# Fitting a minibinder to the strands and helices of FeoA

The surface this binder covers is a stretch of beta strands, rich in small and branched nonpolar side chains, with a loop on one side and charged helical patches nearby. It belongs to a FeoA family protein from Nitrobacteraceae, a family associated with ferrous iron uptake in bacteria. The binder is a helical miniprotein of 63 residues.

Target sequence: MTQIPHHNGHSHHQPILLGNARRGYRGVVQAIDPQRGTSSLQPVELESRLIELGFVEGAKVEVLHEGIIGRDPIAVRVDNITIAVRRREAMAVVLM

Starting binder sequence: GFTEDEREIAEYLALLYKANEGKDEEEIEKQPSFRFAIKDAKERGYSEEEAKELAKRYMEEIQ

Predicted starting complex, target first:
Amino acid sequence: MTQIPHHNGHSHHQPILLGNARRGYRGVVQAIDPQRGTSSLQPVELESRLIELGFVEGAKVEVLHEGIIGRDPIAVRVDNITIAVRRREAMAVVLM
Amino acid sequence: GFTEDEREIAEYLALLYKANEGKDEEEIEKQPSFRFAIKDAKERGYSEEEAKELAKRYMEEIQ
């Protein structure tokens, strides 16, 4: 029986959301939860759009740039493609 | 100035151009996030050419 470390990666009490990430952050997509996002799109449509942009489980992401006003939108490299997303929509992207 | 709609359209497209600096504009404009932004702008009543002009004005203004 291995001992349980005081602090391990399986005991997260809050998800890391792309919409809160700062320039330079690197992560891996865990899932899309469209209910966490805010958009004029319906949740199913938001999820479909995010998948089309490359936000699928296991995709590597890096926040490259932030907009000047409100640090929004953000430019994100998703694997090898650089895209833009609004932070309010990026709240739907759960990272590991 | 920009109205709130104009600014939102302009900011998004301007960031895409900036983040993809060095690539041909035609390559940038074919990307899904660019196409989604244009689709969104059209739903607000802006043509693709108007949306790109807003981005151009925005980039010049923030220099």
């Amino acid at each position: 029986m291995t001992q349980i470390p005081h602090h391990n990666g399986h005991s997260h009490h809050q998800p890391i959301l792309l919409g809160n990430a700062r320039r330079g952050y690197r992560g891996v997509v865990q899932a899309i939860d469209p209910q966490r996002g805010t958009s004029s799109l319906q949740p199913v449509e938001l999820e479909s759009r995010l998948i089309e942009l490359g936000f699928v489980e296991g995709a590597k992401v890096e926040v490259l740039h932030e907009g000047i006003i409100g640090r929004d939108p953000i430019a994100v490299r998703v694997d090898n493609i650089t895209i833009a997303v609004r932070r309010r929509e990026a709240m739907a992207v759960v990272l590991m | 100035g920009f109205t709130e709609d104009e600014r939102e359209i302009a900011e998004y497209l301007a960031l895409l151009y900036k983040a993809n600096e060095g690539k041909d504009e035609e390559e940038i404009e074919k990307q899904p996030s660019f196409r989604f932004a244009i689709k969104d702008a059209k739903e607000r009543g802006y043509s693709e050419e108007e949306a790109k002009e807003l981005a151009k004005r925005y980039m010049e203004e923030i220099q």

The binder's first helix lies across target Pro73, Ala75 and the stretch from Ile83 to Arg86, while its third helix meets the target helix carrying Arg49, Glu52 and Leu53. All structures and binding effects described here are inferred by computation, not observed in experiments. Each variant puts one mutation into the incumbent, the best design so far.

## Over the target's strands

S33N changes binder Ser33, which sits in the third helix and rests against target Ile83. Given this mutation, the model expects diminished binding, so the starting design remains the incumbent. Asn33 keeps the Ile83 contact, reaches target Leu53 and hydrogen bonds to the backbone of target Ala84. These additions do not explain the loss, though fitting a larger polar group here may cost more than it returns.

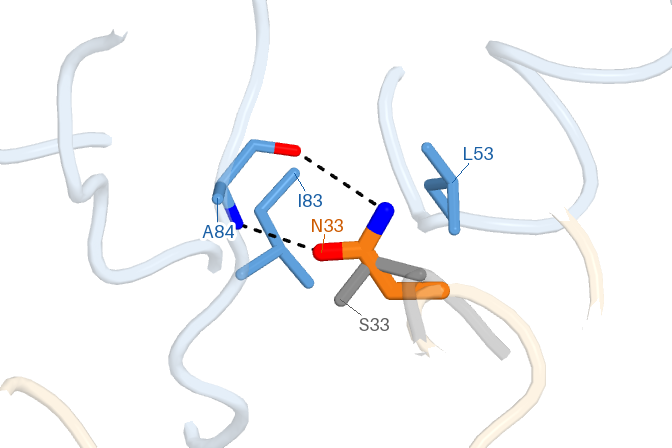
S33N beside target Leu53, Ile83 and Ala84, with the old side chain in gray, the new one in orange and target residues in blue. Throughout, dashed lines are the polar contacts of just the one model drawn; the text goes by what most predictions agree on, which may be fewer bonds.

K18T replaces binder Lys18, a first-helix residue that only grazes target His65. Relative to the incumbent, the variant is predicted to be a roughly equivalent binder, and it is not kept. Thr18 has no lasting contact with the target, while binder Asn20 settles against target Thr82. The lysine's light touch seems to be worth little in this design.

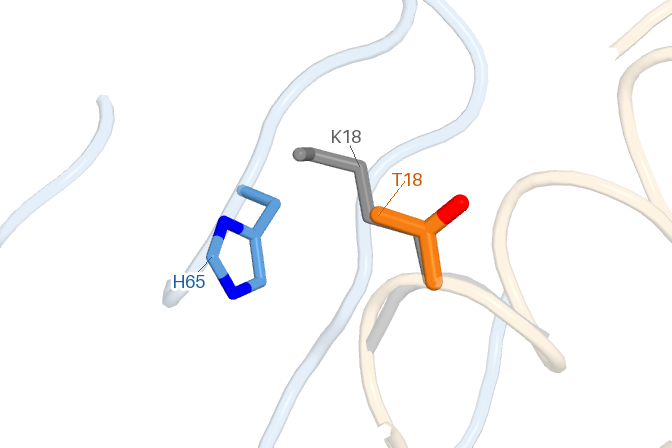
K18T with target His65.

L15M alters binder Leu15, which lies in the first helix against target Pro73, Ile74 and Ala75. The model suggests that this mutation enhances recognition of the target, and the variant becomes the incumbent. Met15 keeps Pro73 and Ala75, gives up Ile74, and adds target His65, Glu66 and Ala84. Nearby, binder Lys18 now leans on His65, and binder Tyr12 loses touch with Pro73. Methionine is unbranched and flexible, which probably lets it spread across the strands more comfortably than leucine.

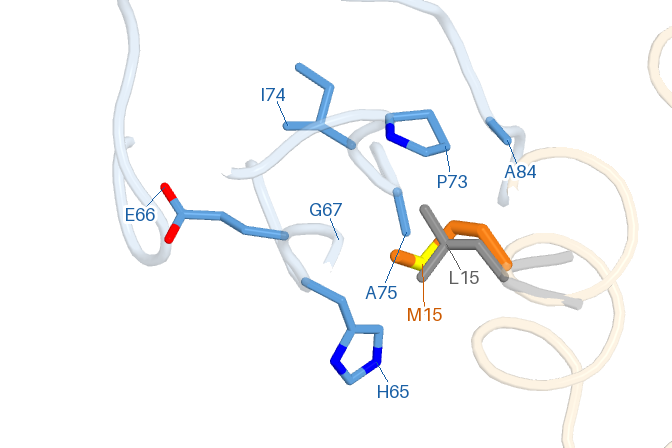
L15M among target His65, Glu66, Pro73, Ile74, Ala75 and Ala84.

## The rim and the first helix

E43K reverses the charge of binder Glu43, a third-helix residue with no stable partner on the target. If this mutation were made, binding would probably be about the same, so Glu43 stays. The lysine merely brushes target Leu41. A charge this peripheral presumably faces mostly water, where its sign matters little.

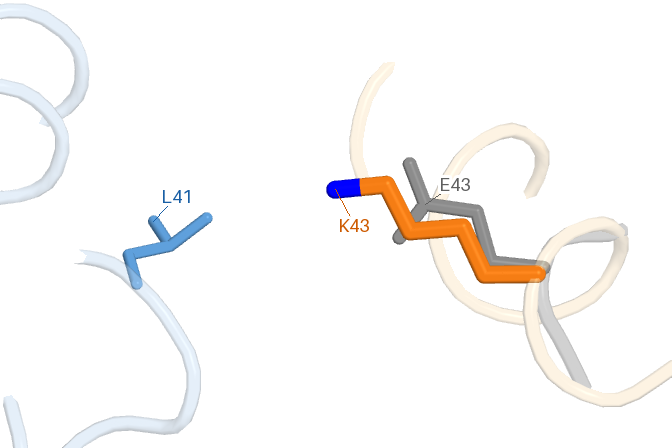
E43K with target Leu41.

L16M changes binder Leu16, which sits in the first helix on target Ile83 and Ala84. Of the incumbent and this variant, neither is predicted to be clearly the better binder, and leucine is retained. Met16 touches the same target residues, suggesting that either nonpolar side chain covers this patch adequately.

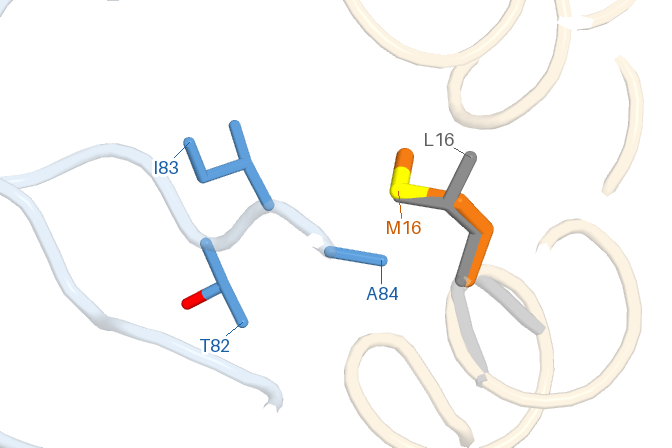
L16M beside target Thr82, Ile83 and Ala84.

R7W puts tryptophan in place of binder Arg7, which lies early in the first helix against Ile69 in the target's loop. With this mutation the model expects weaker binding, and the incumbent stands. Trp7 also rests on Ile69 and finds no new partner. The contacts leave the decline unexplained, but a nonpolar neighbor evidently does not guarantee that a large aromatic ring will help.

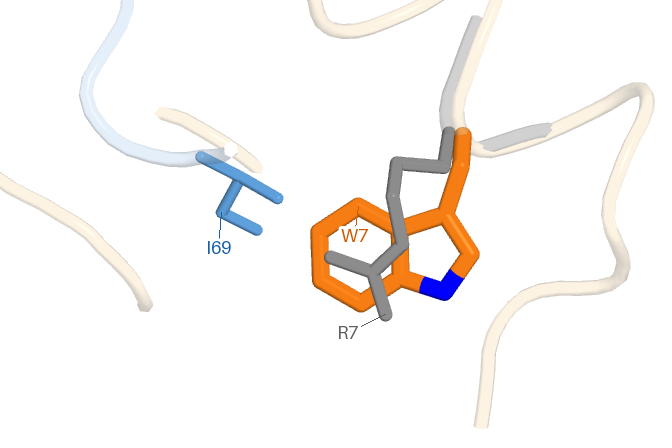
R7W with target Ile69.

M15Q swaps binder Met15, which spans target His65, Glu66, Pro73, Ala75 and Ala84, for an amide of similar length. Compared with the incumbent, this makes a poorer binder in the prediction, so methionine stays. Gln15 still lies against Pro73, Ala75 and Ala84, and it hydrogen bonds to the backbones of Glu66 and Pro73. Binder Glu11 and Tyr12 gain contact with Pro73, while binder Lys18 moves from His65 to target Ile68. An amide must shed water to enter an interface, and the new bonds probably fail to repay that cost.

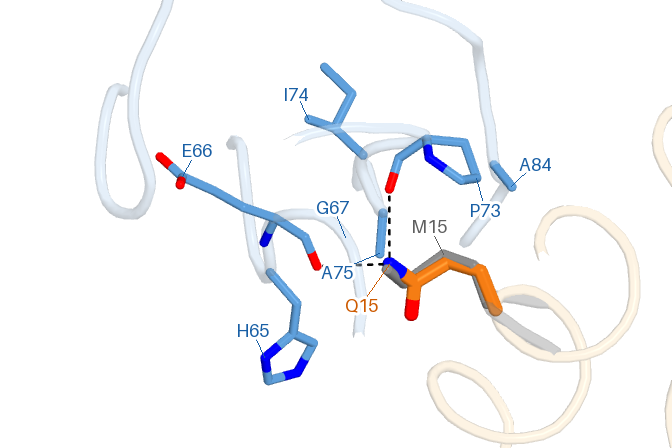
M15Q among target His65, Glu66, Pro73, Ala75 and Ala84.

## Where the third helix meets the target

F36N replaces binder Phe36, whose ring lies against Arg49, Glu52 and Leu53 on the target's helix. The model suggests that this mutation severely hinders recognition, and it is dropped. Asn36 touches only Arg49, and binder Asn20 loses the hydrogen bond it makes to the backbone of target Thr82 in the incumbent. A phenyl ring can cover both a leucine and the carbon stems of charged residues, which a short amide probably cannot.

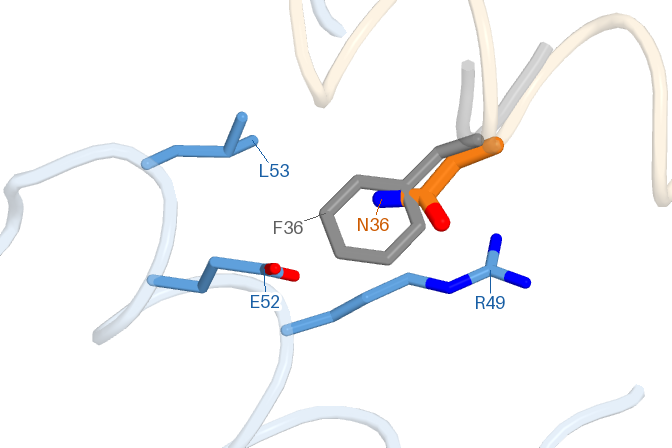
F36N facing target Arg49, Glu52 and Leu53.

F36W offers the same patch of target Arg49, Glu52 and Leu53 a larger ring than binder Phe36. If it were made, binding would probably be compromised, so phenylalanine remains. Trp36 lies against Arg49 and Glu52 and hydrogen bonds to the latter, but it no longer touches Leu53. The nonpolar fit against that leucine may matter more than the added bond.

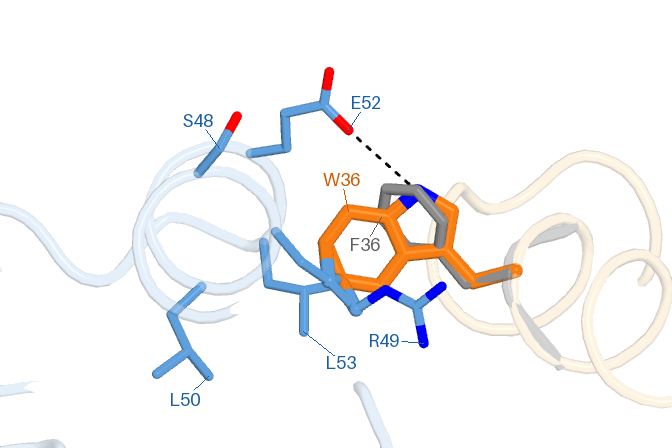
F36W beside the target segment that includes Arg49, Glu52 and Leu53.

S33H introduces a ring where binder Ser33 meets target Ile83. Of the two designs, the incumbent is predicted to be the better binder by far, and it stays. The model cannot place the variant on the target with confidence, so there are no reliable new contacts to read. Together with the asparagine result, this suggests that position 33 has little room to spare.

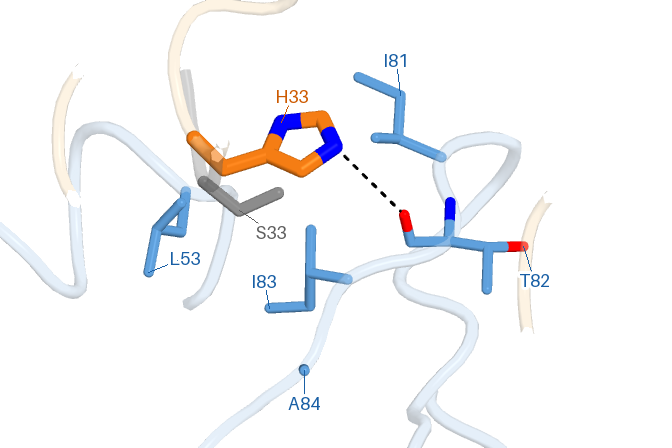
S33H with target Leu53, Ile81, Thr82, Ile83 and Ala84.

## The first helix along the strands

N20Y changes binder Asn20, the first-helix residue that hydrogen bonds to the backbone of target Thr82. Given this mutation, the model expects greatly diminished binding, and the variant is set aside. Tyr20 also bonds to that backbone and rests against Thr82 as well. The contacts do not account for so large a loss, although the bulky ring may disturb how the helix sits.

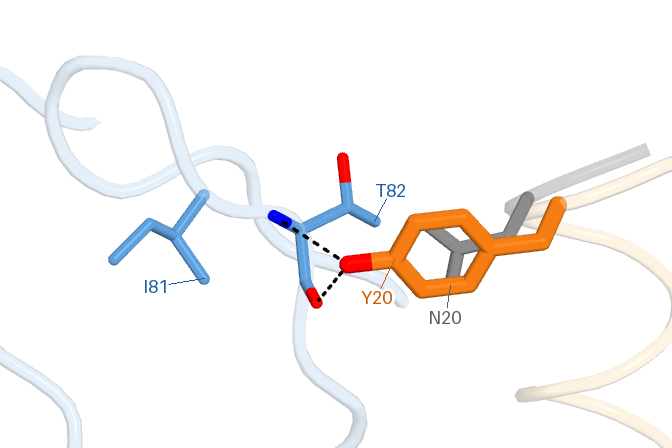
N20Y beside target Ile81 and Thr82.

M15N puts a short amide in place of binder Met15, which stretches from target His65 and Glu66 across Pro73 and Ala75 to Ala84. Relative to the incumbent, the variant is predicted to be a far poorer binder, and Met15 is kept. No dependable arrangement of the complex emerges. Asparagine shares glutamine's polarity and lacks its reach, which may be why it fares even worse.

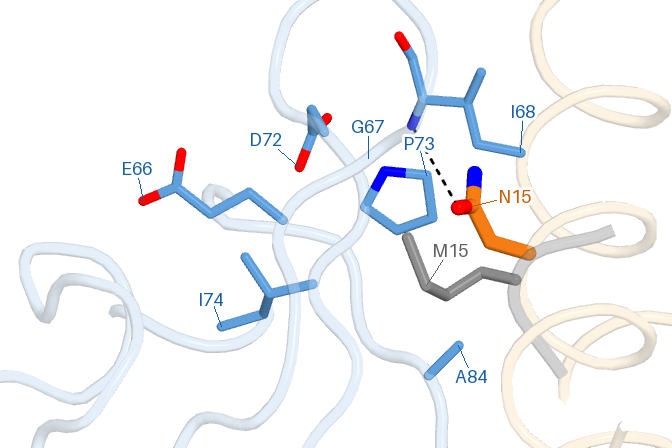
M15N among target Glu66, Ile68, Asp72, Pro73, Ile74 and Ala84.

N20K trades binder Asn20, with its bond to the backbone of target Thr82, for a long, positive side chain. The model suggests that this hinders recognition, so the incumbent is unchanged. Lys20 finds no consistent partner. Its neighbor, binder Glu21, gains a salt bridge with target Arg77 and a hydrogen bond to Thr82, apparently without making up the difference. Considering tyrosine too, the position seems to suit a compact group that can bond to the backbone.

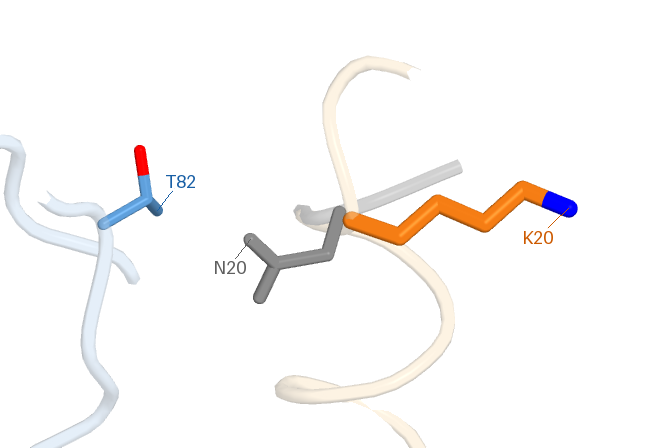
N20K with target Thr82.

## The helical patch and a binder loop

F36V substitutes a small, branched side chain for binder Phe36, over target Arg49, Glu52 and Leu53. If this mutation were made, binding would probably be badly compromised, and it is not adopted. Val36 reaches Arg49 and Glu52 but misses Leu53, and binder Asn20 again loses its bond to target Thr82. Being nonpolar appears insufficient here. Every replacement tried loses Leu53, and the smaller ones suffer most, which points to the size and shape of the phenyl ring.

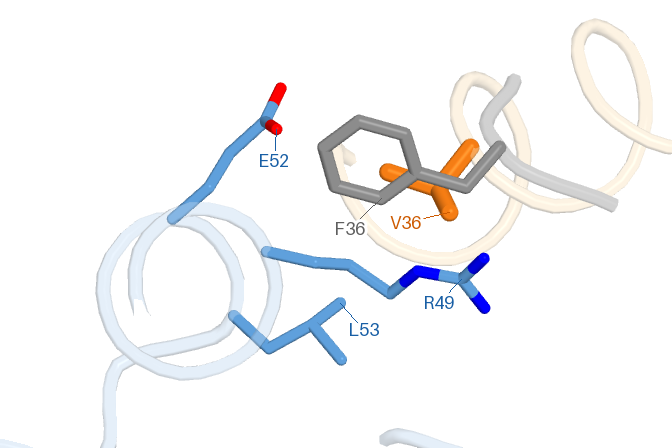
F36V facing target Arg49, Glu52 and Leu53.

D24S changes binder Asp24, a loop residue that makes no sustained contact with the target. Between the incumbent and this variant, the model favors neither as a binder, and Asp24 stays. Ser24 is just as uninvolved, which probably explains why removing the charge has so little effect.

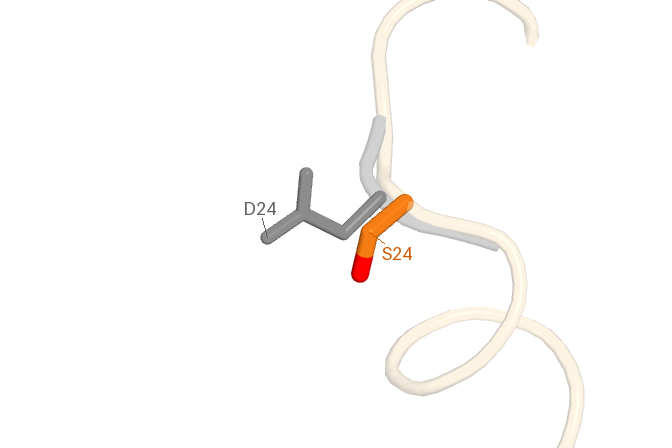
D24S in a binder loop, with no target residue near enough to be drawn.

D40F replaces binder Asp40, which forms a salt bridge from the third helix to target Arg49. With this mutation the model expects reduced binding, so the aspartate is retained. Aromatic rings can stack against arginine, but Phe40 makes no persistent contact with the target. The likely cost is a charge pair lost with nothing in return.

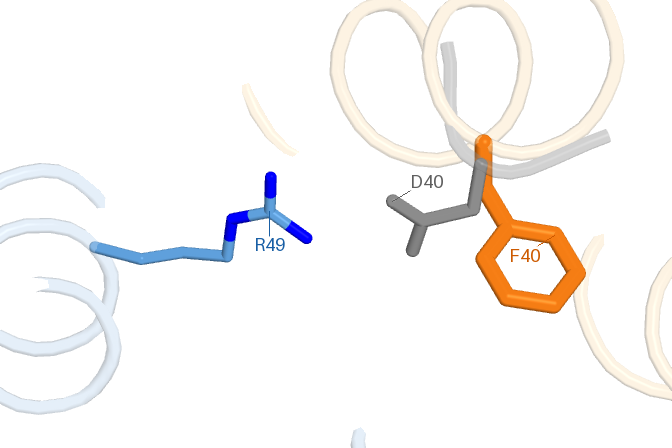
D40F with target Arg49.

## Between target Pro73 and Arg86

Y12I changes binder Tyr12, a first-helix residue that lies along target Ala84, Val85 and Arg86 and hydrogen bonds to the Ala84 backbone. Relative to the incumbent, the variant is predicted to be a better binder, and it takes over. Ile12 keeps Ala84 and Val85 and picks up target Pro73, giving up Arg86 and the hydrogen bond. Binder Glu11 also gains contact with Pro73, and binder Ser33 now bonds to the Ala84 backbone. The compact isoleucine may let the binder sit more snugly, while serine supplies the polar partner that tyrosine had provided.

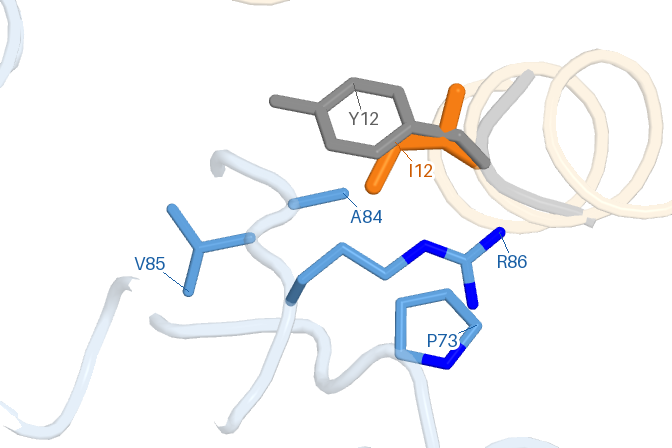
Y12I among target Pro73, Ala84, Val85 and Arg86.

## The whole interface

The best design overall carries L15M and Y12I. It is predicted to bind far better than the starting design, and its interface is modelled with confidence.

Final binder sequence: GFTEDEREIAEILAMLYKANEGKDEEEIEKQPSFRFAIKDAKERGYSEEEAKELAKRYMEEIQ

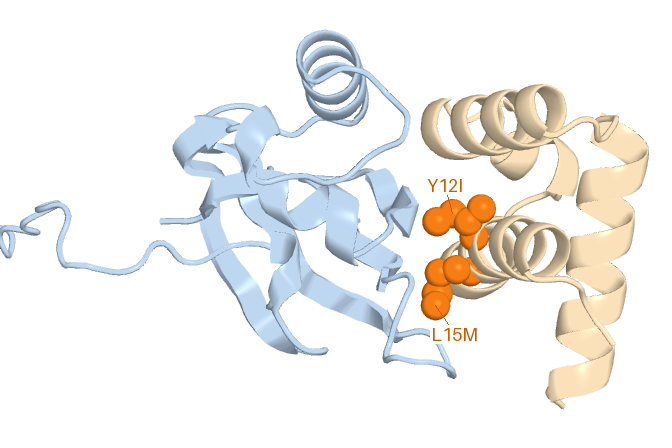
The final complex, with the target in pale blue, the binder in pale orange and the side chains changed by L15M and Y12I as orange spheres.

## What this target wants from a binder

The predictions favor a nonpolar face on the binder's first helix, laid over the target's strands. That means compact Ile12 against target Pro73, Ala84 and Val85, flexible Met15 reaching from target His65 to Ala84, and leucine or methionine at position 16 over target Ile83. On the third helix, they favor a small serine at 33 and phenylalanine at 36, the only residue tried there that reaches target Leu53.

Polar contacts surround this core. The predictions prefer binder Asn20 at the backbone of target Thr82 and binder Asp40 opposite target Arg49. Binder Glu8 and Glu11 pair with target Arg88 and Arg86 respectively, though no variant tests their worth. The mutations tried at binder positions 18, 24 and 43 make little predicted difference.

On the binder, the model disfavors amides at 15, larger side chains at 33, tyrosine or lysine at 20, a smaller residue or a larger ring at 36, and the aromatics tried at 7 and 40. Several disfavored variants gain hydrogen bonds, so on this surface the predictions appear to reward a side chain's fit more than an extra polar contact.